The starting design is a 63-residue minibinder with two helices, set against methylated-DNA--protein-cysteine methyltransferase, a DNA repair protein from Alphaproteobacteria.

Target sequence: MLTTATLPSPIGPITLVLRGDTIVICEFADRAARVAKQLETFFPDEETQDGAAPGPIVQAFEAYFSGDRDALDSLDTDPLGTDYERKVWQALRGVPAGNTTSYGAMAKELGSSPRAIGRANGRNPVCLIHPCHRVIGADGSLTGYAGGLDRKEWLLRHEGAMLAL

Starting design: LEEAREDLADVREMLVVSRRKAADPGIEEGQRRAYRSFIEDLETDLREAERNVREAEEAAARQ

All structures and binding effects described here are predicted by computation, and none comes from experimental measurement.

The binder's second helix supplies most of the interface. Its Q31 hydrogen-bonds to the backbone of target G81 and D83 and to the D83 side chain. Binder R33, A34 and Y35 lie against a patch formed by target T41, F42, P44, G81 and T82. Farther along, binder S37, F38 and D41 gather around target R123, while E40 and D45 form salt bridges with target K37 and R119, respectively. From the first helix, E6 and D10 meet target R115, and D7 and M14 meet R119.

Every change below is to the binder, and each round starts from the running best.

## Round 1: F38L

F38, on the second helix, rests against target R123, and leucine takes its place. Predicted binding is improved, and this variant becomes the running best.

L38 keeps the same contact. Arginine's long stem offers a surface for nonpolar side chains, and the smaller leucine may fit beside it more comfortably than a rigid ring.

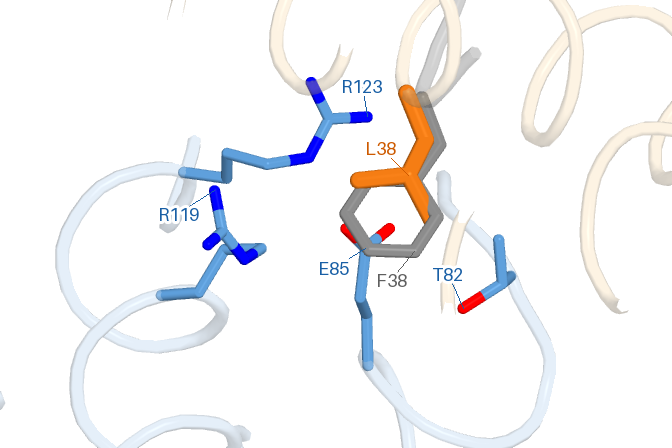
F38L near target R119 and R123, with the old side chain gray, the new one orange and target residues blue. Here and below, any dashes link polar atoms that lie close in one sampled model; the description keeps to bonds found in a majority of the models.

## Round 2: E3Q, D10I, Q31Y, R33L

Binder E3 grazes target R115, and D10 now forms a salt bridge with it. Q31 bonds to target G81 and D83, and R33 lies against T41 and P44. Replacing them brings a large predicted loss, so the running best stands.

The binder shifts position. Q3 and L33 have no lasting contact, I10 moves to target S112, and Y31 leans on F42 and G81 without glutamine's hydrogen bonds. New contacts elsewhere apparently cannot make up for the lost polar anchors.

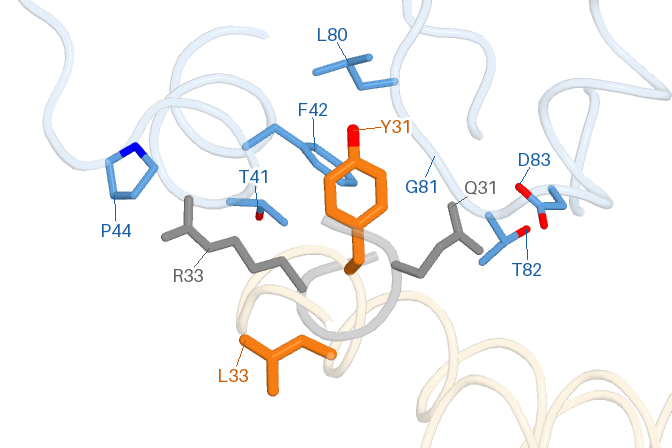
Q31Y and R33L beside target T41, F42, P44, G81 and D83.

## Round 3: E3S, E6R, L38M, L42F

Binder E3 brushes target R115 and E6 pairs with it, while L38 and L42 sit against R123 and R119. With these changes, predicted binding is sharply reduced, and the variant is dropped.

Neither S3 nor R6 holds the target. M38 leaves R123 for T82 and E85, although binder F42 stays on R119. Reversing a charge near R115 and uncovering R123 could both contribute.

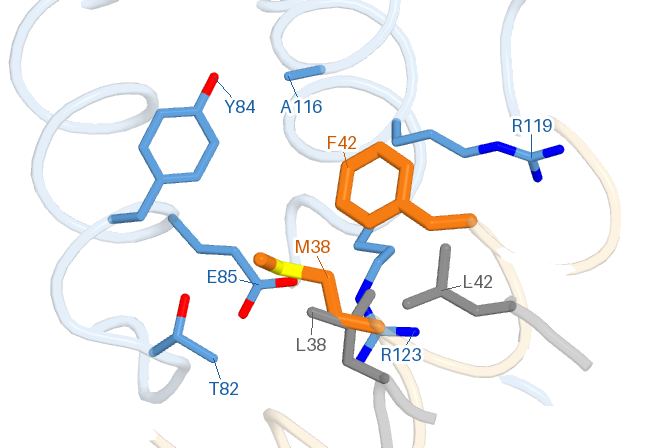
L38M and L42F among target T82, E85, R119 and R123.

## Round 4: S18A

S18, on the binder's first helix, has no consistent target contact. Predicted binding is essentially unchanged with alanine, and serine stays.

A18 makes no contact either. Alanine generally favors helices, but no benefit shows here.

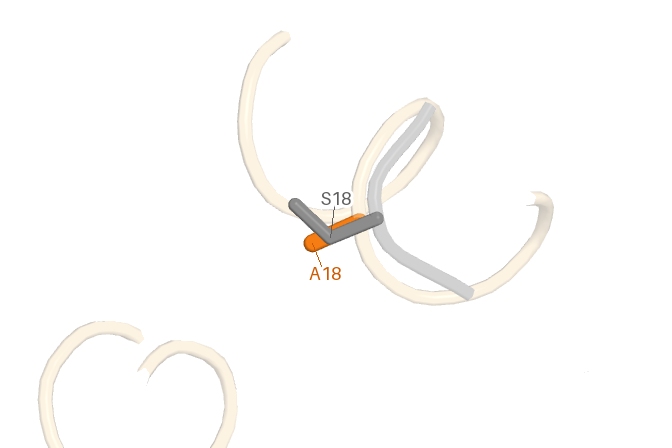
S18A, with no target residue near enough to draw.

## Round 5: D10E, V17A, Q31E, D41E

Binder D10 pairs with target R115, and D41 with K37 and R123. Q31 bonds to target G81 and D83, while V17 is off the interface. The result is a predicted loss, and nothing is kept.

E10 retains its salt bridge and adds a hydrogen bond to target S113, but E41 holds only R123. E31 loses the hydrogen bonds and puts a negative charge beside target D83. That is a plausible cause, since glutamate has glutamine's shape but cannot donate hydrogen bonds when charged.

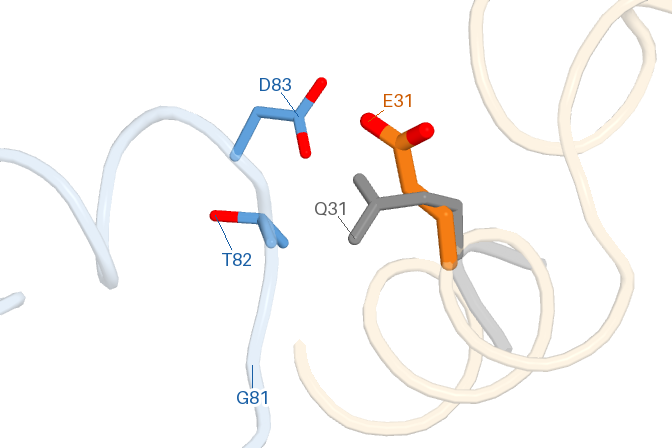
Q31E next to target G81, T82 and D83.

## Round 6: E40K

This change reverses the charge of binder E40, the salt-bridge partner of target K37. Predicted binding stays about level, and the running best keeps E40.

K40 has no stable target contact. The lost bridge seems to contribute little, as is common for charge pairs exposed to water.

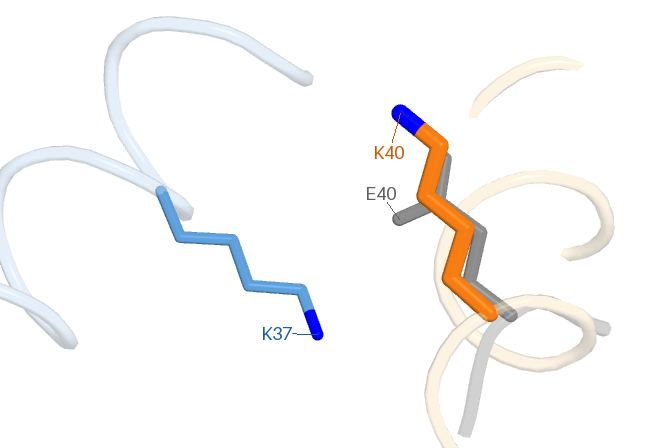
E40K near target K37.

## Round 7: Q31R, R33Q, A34K, L42F

Binder Q31 bonds to the target's G81–D83 stretch, R33 touches T41 and P44, and A34 nestles against F42, G81 and T82. Binder L42 meets target R119. A large predicted loss follows, and the changes are discarded.

The variant cannot be placed reliably, so its contacts are unknown. Lysine may be too long for the space alanine occupies, and removing Q31 could compound the problem.

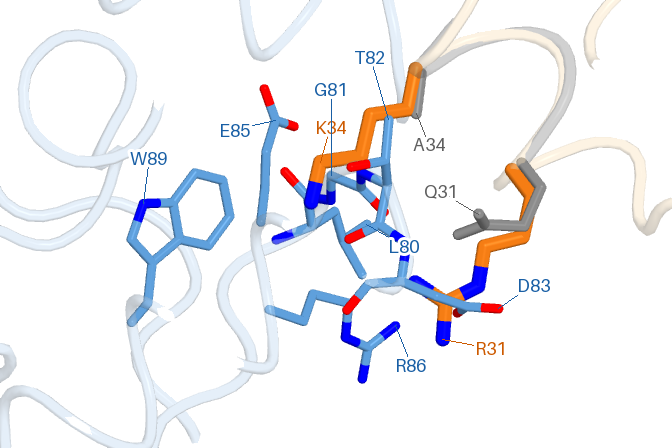
Q31R and A34K laid onto the earlier design's pose, near target G81, T82, D83 and R86.

## Round 8: A4L, K21R, A22L, G30L

Binder A4, K21 and A22 make no regular contact with the target, and G30 only skims target F42. Together the changes give a predicted gain, and all are carried forward.

The replaced positions engage the target no more than before, but binder R33 now lies against target F42 and hydrogen-bonds to its backbone. Replacing flexible glycine may steady this end of the second helix, though no single change can be credited.

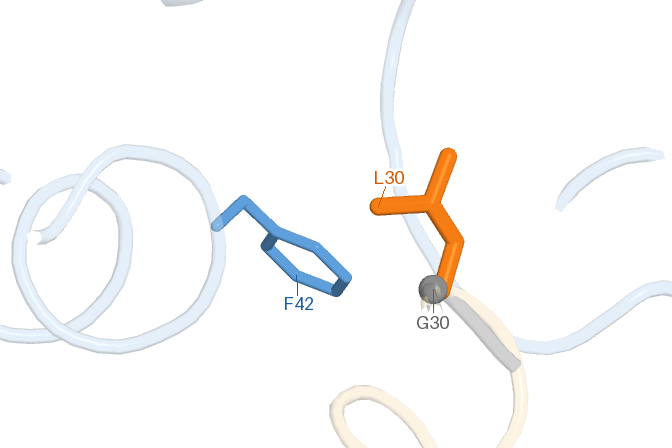
G30L beside target F42.

## Round 9: E6R, A34V, D41P, D45F

Binder E6 pairs with target R115, D41 with K37 and R123, and D45 with R119. A34 sits against target F42, G81 and T82. Predicted binding falls steeply, leaving the running best in place.

No dependable pose emerges. The variant removes acids facing a positive surface, enlarges position 34 and puts proline inside a helix, any of which might hurt.

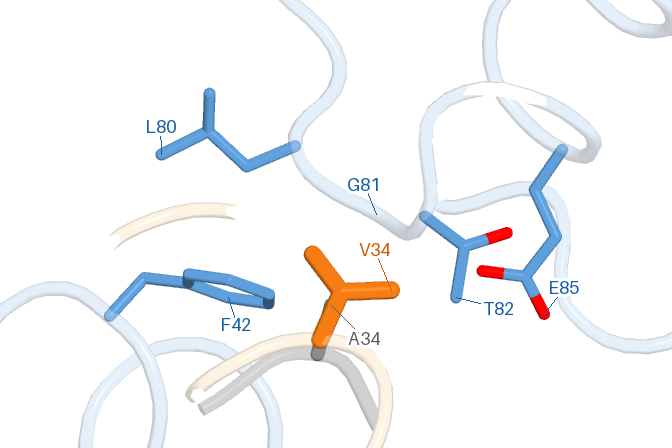
A34V laid onto the earlier design's pose, near target F42, G81 and T82.

## Round 10: V17A

Alanine replaces V17, a first-helix residue with no lasting target contact. There is no appreciable predicted difference, and valine remains.

A17 is also clear of the target. A hydrogen bond appears between binder S37 and target R123, without evident benefit.

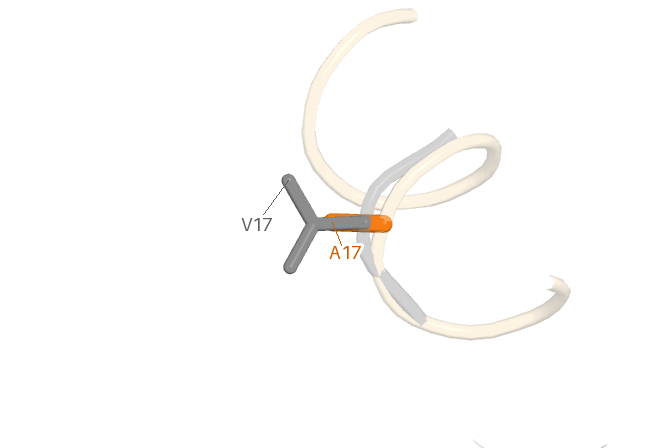
V17A, with no target residue within drawing range.

## Round 11: S18A

S18, still off the interface, is changed to alanine in the current running best. Predicted binding is unchanged, and the change is not adopted.

As in round 4, A18 stays away from the target, which probably explains the tolerance.

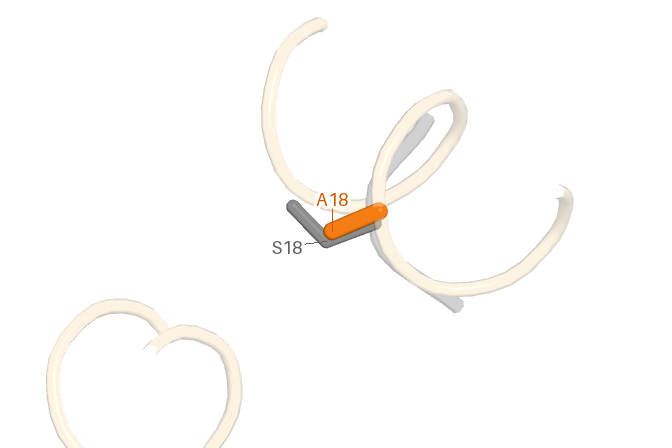
S18A, with no target residue close enough to show.

## Round 12: E6Q, M14Y, L30Y, D45P

Binder E6 and D45 form salt bridges with target R115 and R119, respectively. M14 rests on R119, and L30 grazes target F42. This set produces a large predicted loss and is set aside.

Y14 still meets R119 and Y30 makes only glancing contacts. Both salt bridges vanish, as does binder R33's hold on target F42, although R21 gains a bridge to target D83. Lost charge pairing and a helix strained by proline are likely contributors.

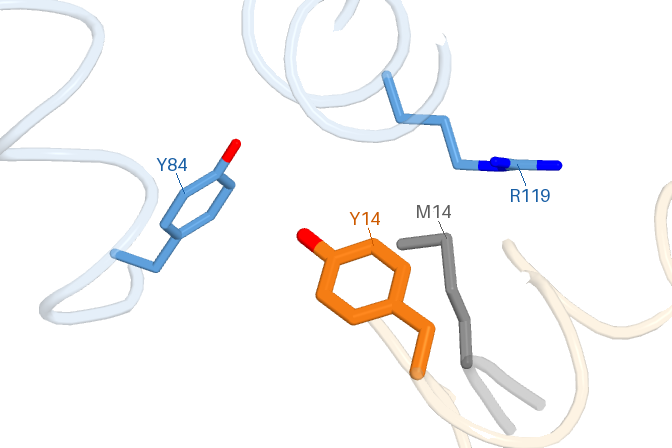
M14Y near target Y84 and R119.

## Round 13: D7E, L30E, R33V, L38I

Binder D7 pairs with target R119, L30 brushes F42, R33 spans T41, F42 and P44, and L38 covers R123. Predicted binding is greatly reduced, so the running best is retained.

The complex is too uncertain to read contacts from. Valine lacks arginine's reach, and both valine and isoleucine branch close to the backbone, which may suit this helix poorly.

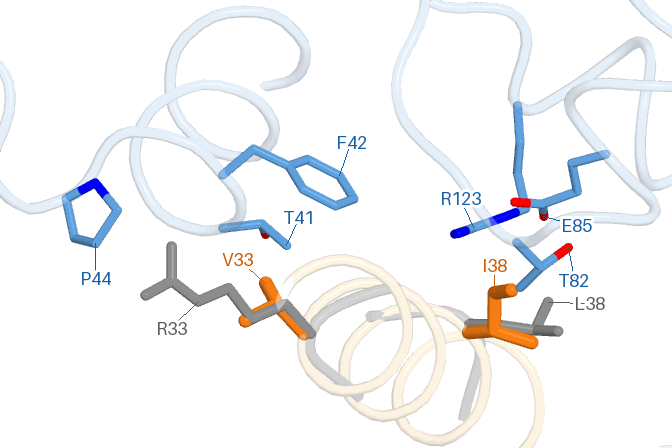
L38I and R33V laid onto the earlier design's pose, near target T41, F42, P44 and R123.

## Round 14: A56G

A56 lies late in the binder's second helix, away from the target. Glycine leaves predicted binding about the same, and alanine stays.

G56 makes no contact, and any added flexibility is probably too remote to disturb the interface.

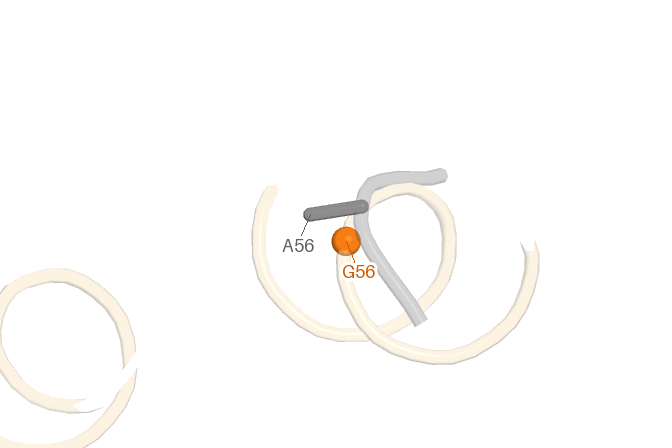
A56G, with no target residue nearby to draw.

## Round 15: D10Y, A34V, S37G, L38M

Binder D10 touches target R115, A34 fits against F42, G81 and T82, and L38 meets R123. Binder S37 lightly contacts target K37, T41 and R123. The outcome is a large predicted loss, and none of the changes is kept.

The binder's placement is unreliable. Valine may crowd position 34 while glycine loosens the helix nearby, but their effects cannot be separated from the others.

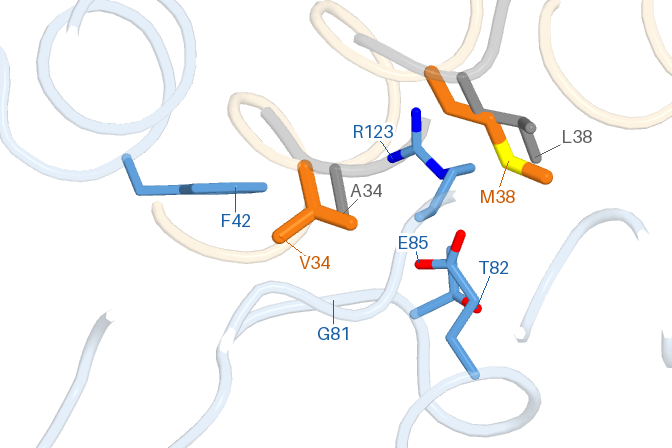
A34V and L38M near target F42, G81, T82 and R123.

## Round 16: L4A, L30G, Q31R, L38F

Positions 4, 30 and 38 return to their starting residues, and arginine replaces Q31. Beforehand, binder L4 is off the interface, L30 skims target F42, Q31 bonds to G81 and D83, and L38 touches R123. Predicted binding drops markedly, and the variant is rejected.

R31 forms a salt bridge with target D83, but gives up the backbone hydrogen bonds and approaches the positive R86. F38 spreads across target T82, E85 and R123, and binder E6 loses R115. Undoing round 1's predicted gain probably adds to the cost.

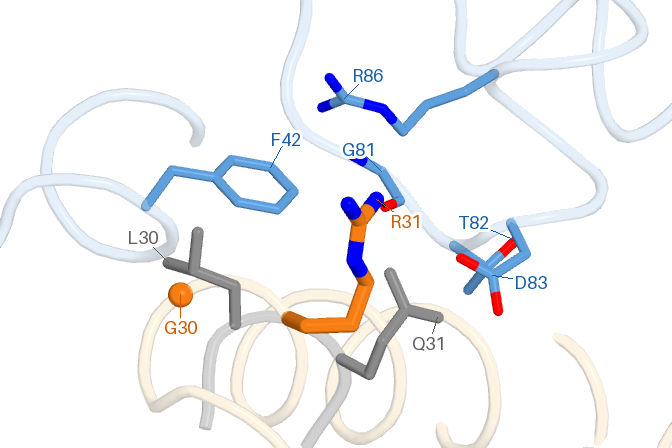
Q31R and L30G beside target F42, G81, D83 and R86.

## Round 17: D10K, V16A, S18A, A56G

Binder D10 lies against target R115, while V16, S18 and A56 have no persistent target contact. Predicted binding is improved, and the whole set enters the running best.

K10 lies along target S113 and R115. Binder M14 extends its contact to R115 and A116, and the backbone of A34 hydrogen-bonds to target R123. Binder E6 loses its salt bridge, and R33 its backbone hydrogen bond.

Lysine beside arginine looks unfavorable by charge, but its long stem may help the first helix settle more closely. S18A and A56G were neutral alone, which points toward D10K, V16A or the combination without isolating any of them.

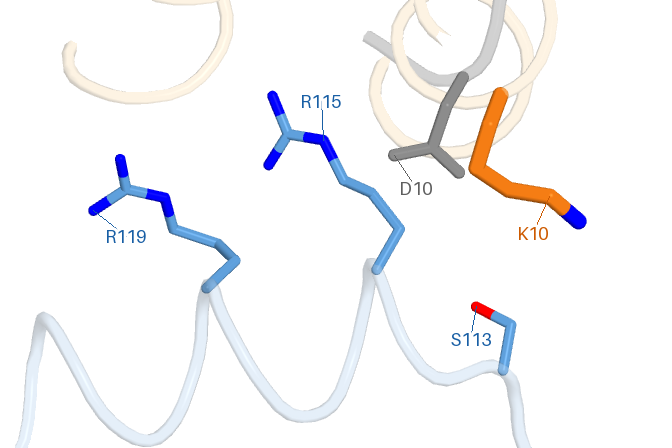
D10K near target S113, R115 and R119.

## Round 18: A34I, L38F, L42V, D45N

Binder A34 sits against target F42, G81 and T82, with its backbone bonded to R123. L38 now touches R119 and R123, L42 grazes R119, and D45 bridges R115 and R119. These changes cause a large predicted loss and are not retained.

The binder moves. F38 turns to target T82 and E85, V42 loses contact, and N45 touches R119 without a salt bridge. I34 reaches target L80 but loses the bond to R123, while binder D7 and K10 let go of R115. Added bulk may displace the helix just as the lost charge weakens its hold.

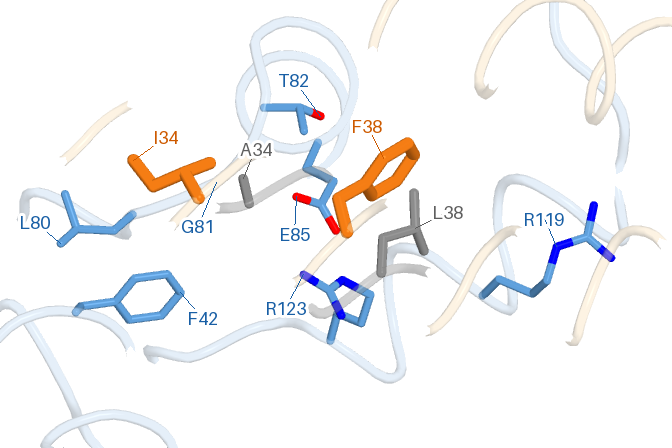
A34I and L38F among target F42, L80, T82, E85 and R123.

## Round 19: D7W, V11Y, M14W, D45E

Binder D7 now pairs with target R115, and V11 brushes it. M14 covers R115, A116 and R119, and D45 bridges both arginines. Predicted binding is much reduced, so the running best holds.

W14 keeps methionine's partners and W7 leans on R115, but Y11 makes no lasting contact. E45 pairs only with R119, leaving R115 without its salt bridges from positions 7 and 45, and binder K10 loses its contacts. Large rings seem a poor exchange for that network.

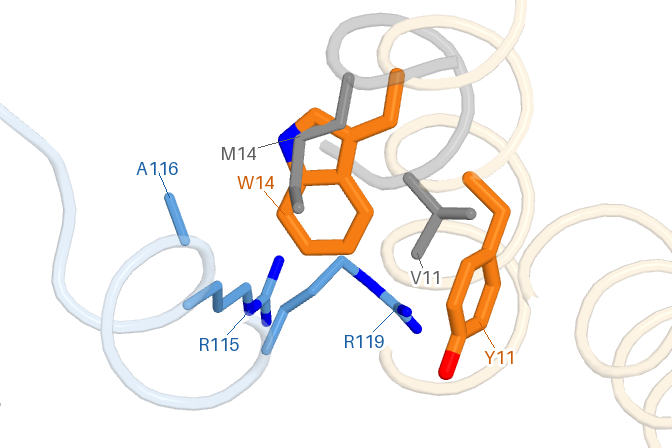
M14W and V11Y near target R115, A116 and R119.

## The final design and its target

The best design overall comes from round 17 and shows a large predicted gain over the start, with a confidently modelled interface. It carries F38L from round 1; A4L, K21R, A22L and G30L from round 8; and D10K, V16A, S18A and A56G from round 17.

Final design: LEELREDLAKVREMLAVARRRLADPGIEELQRRAYRSLIEDLETDLREAERNVREGEEAAARQ

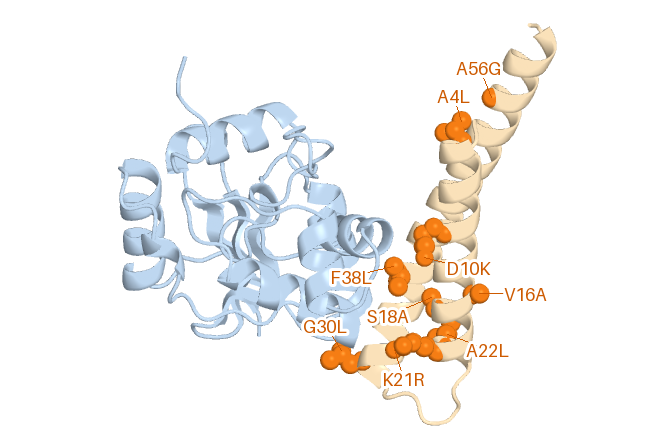
The whole final complex, with the target pale blue, the binder pale orange and side chains that differ from the start as orange spheres.

The predictions favor a binder that meets the target's R115, R119 and R123 with both charge and nonpolar surface. Aspartates at binder positions 7, 41 and 45 supply the salt bridges, while M14 and L38 lie along the arginines. Leucine's advantage over phenylalanine at 38 is the only predicted gain traced to a single change. Not every charged position needs an acid: K10 belongs to the best design, and E40 can be reversed with little predicted effect.

At the target's T41–P44 and G81–D83 patches, the predictions favor glutamine at binder position 31 for hydrogen bonding, a long arginine at 33 and a small alanine at 34, with Y35 against target T82. Every variant replacing Q31, R33 or A34 shows a predicted loss, though always alongside other changes. With the same caveat, the predictions argue against proline in the second helix, large rings at 7, 11 and 14, and stripping the acids that face the target's arginines.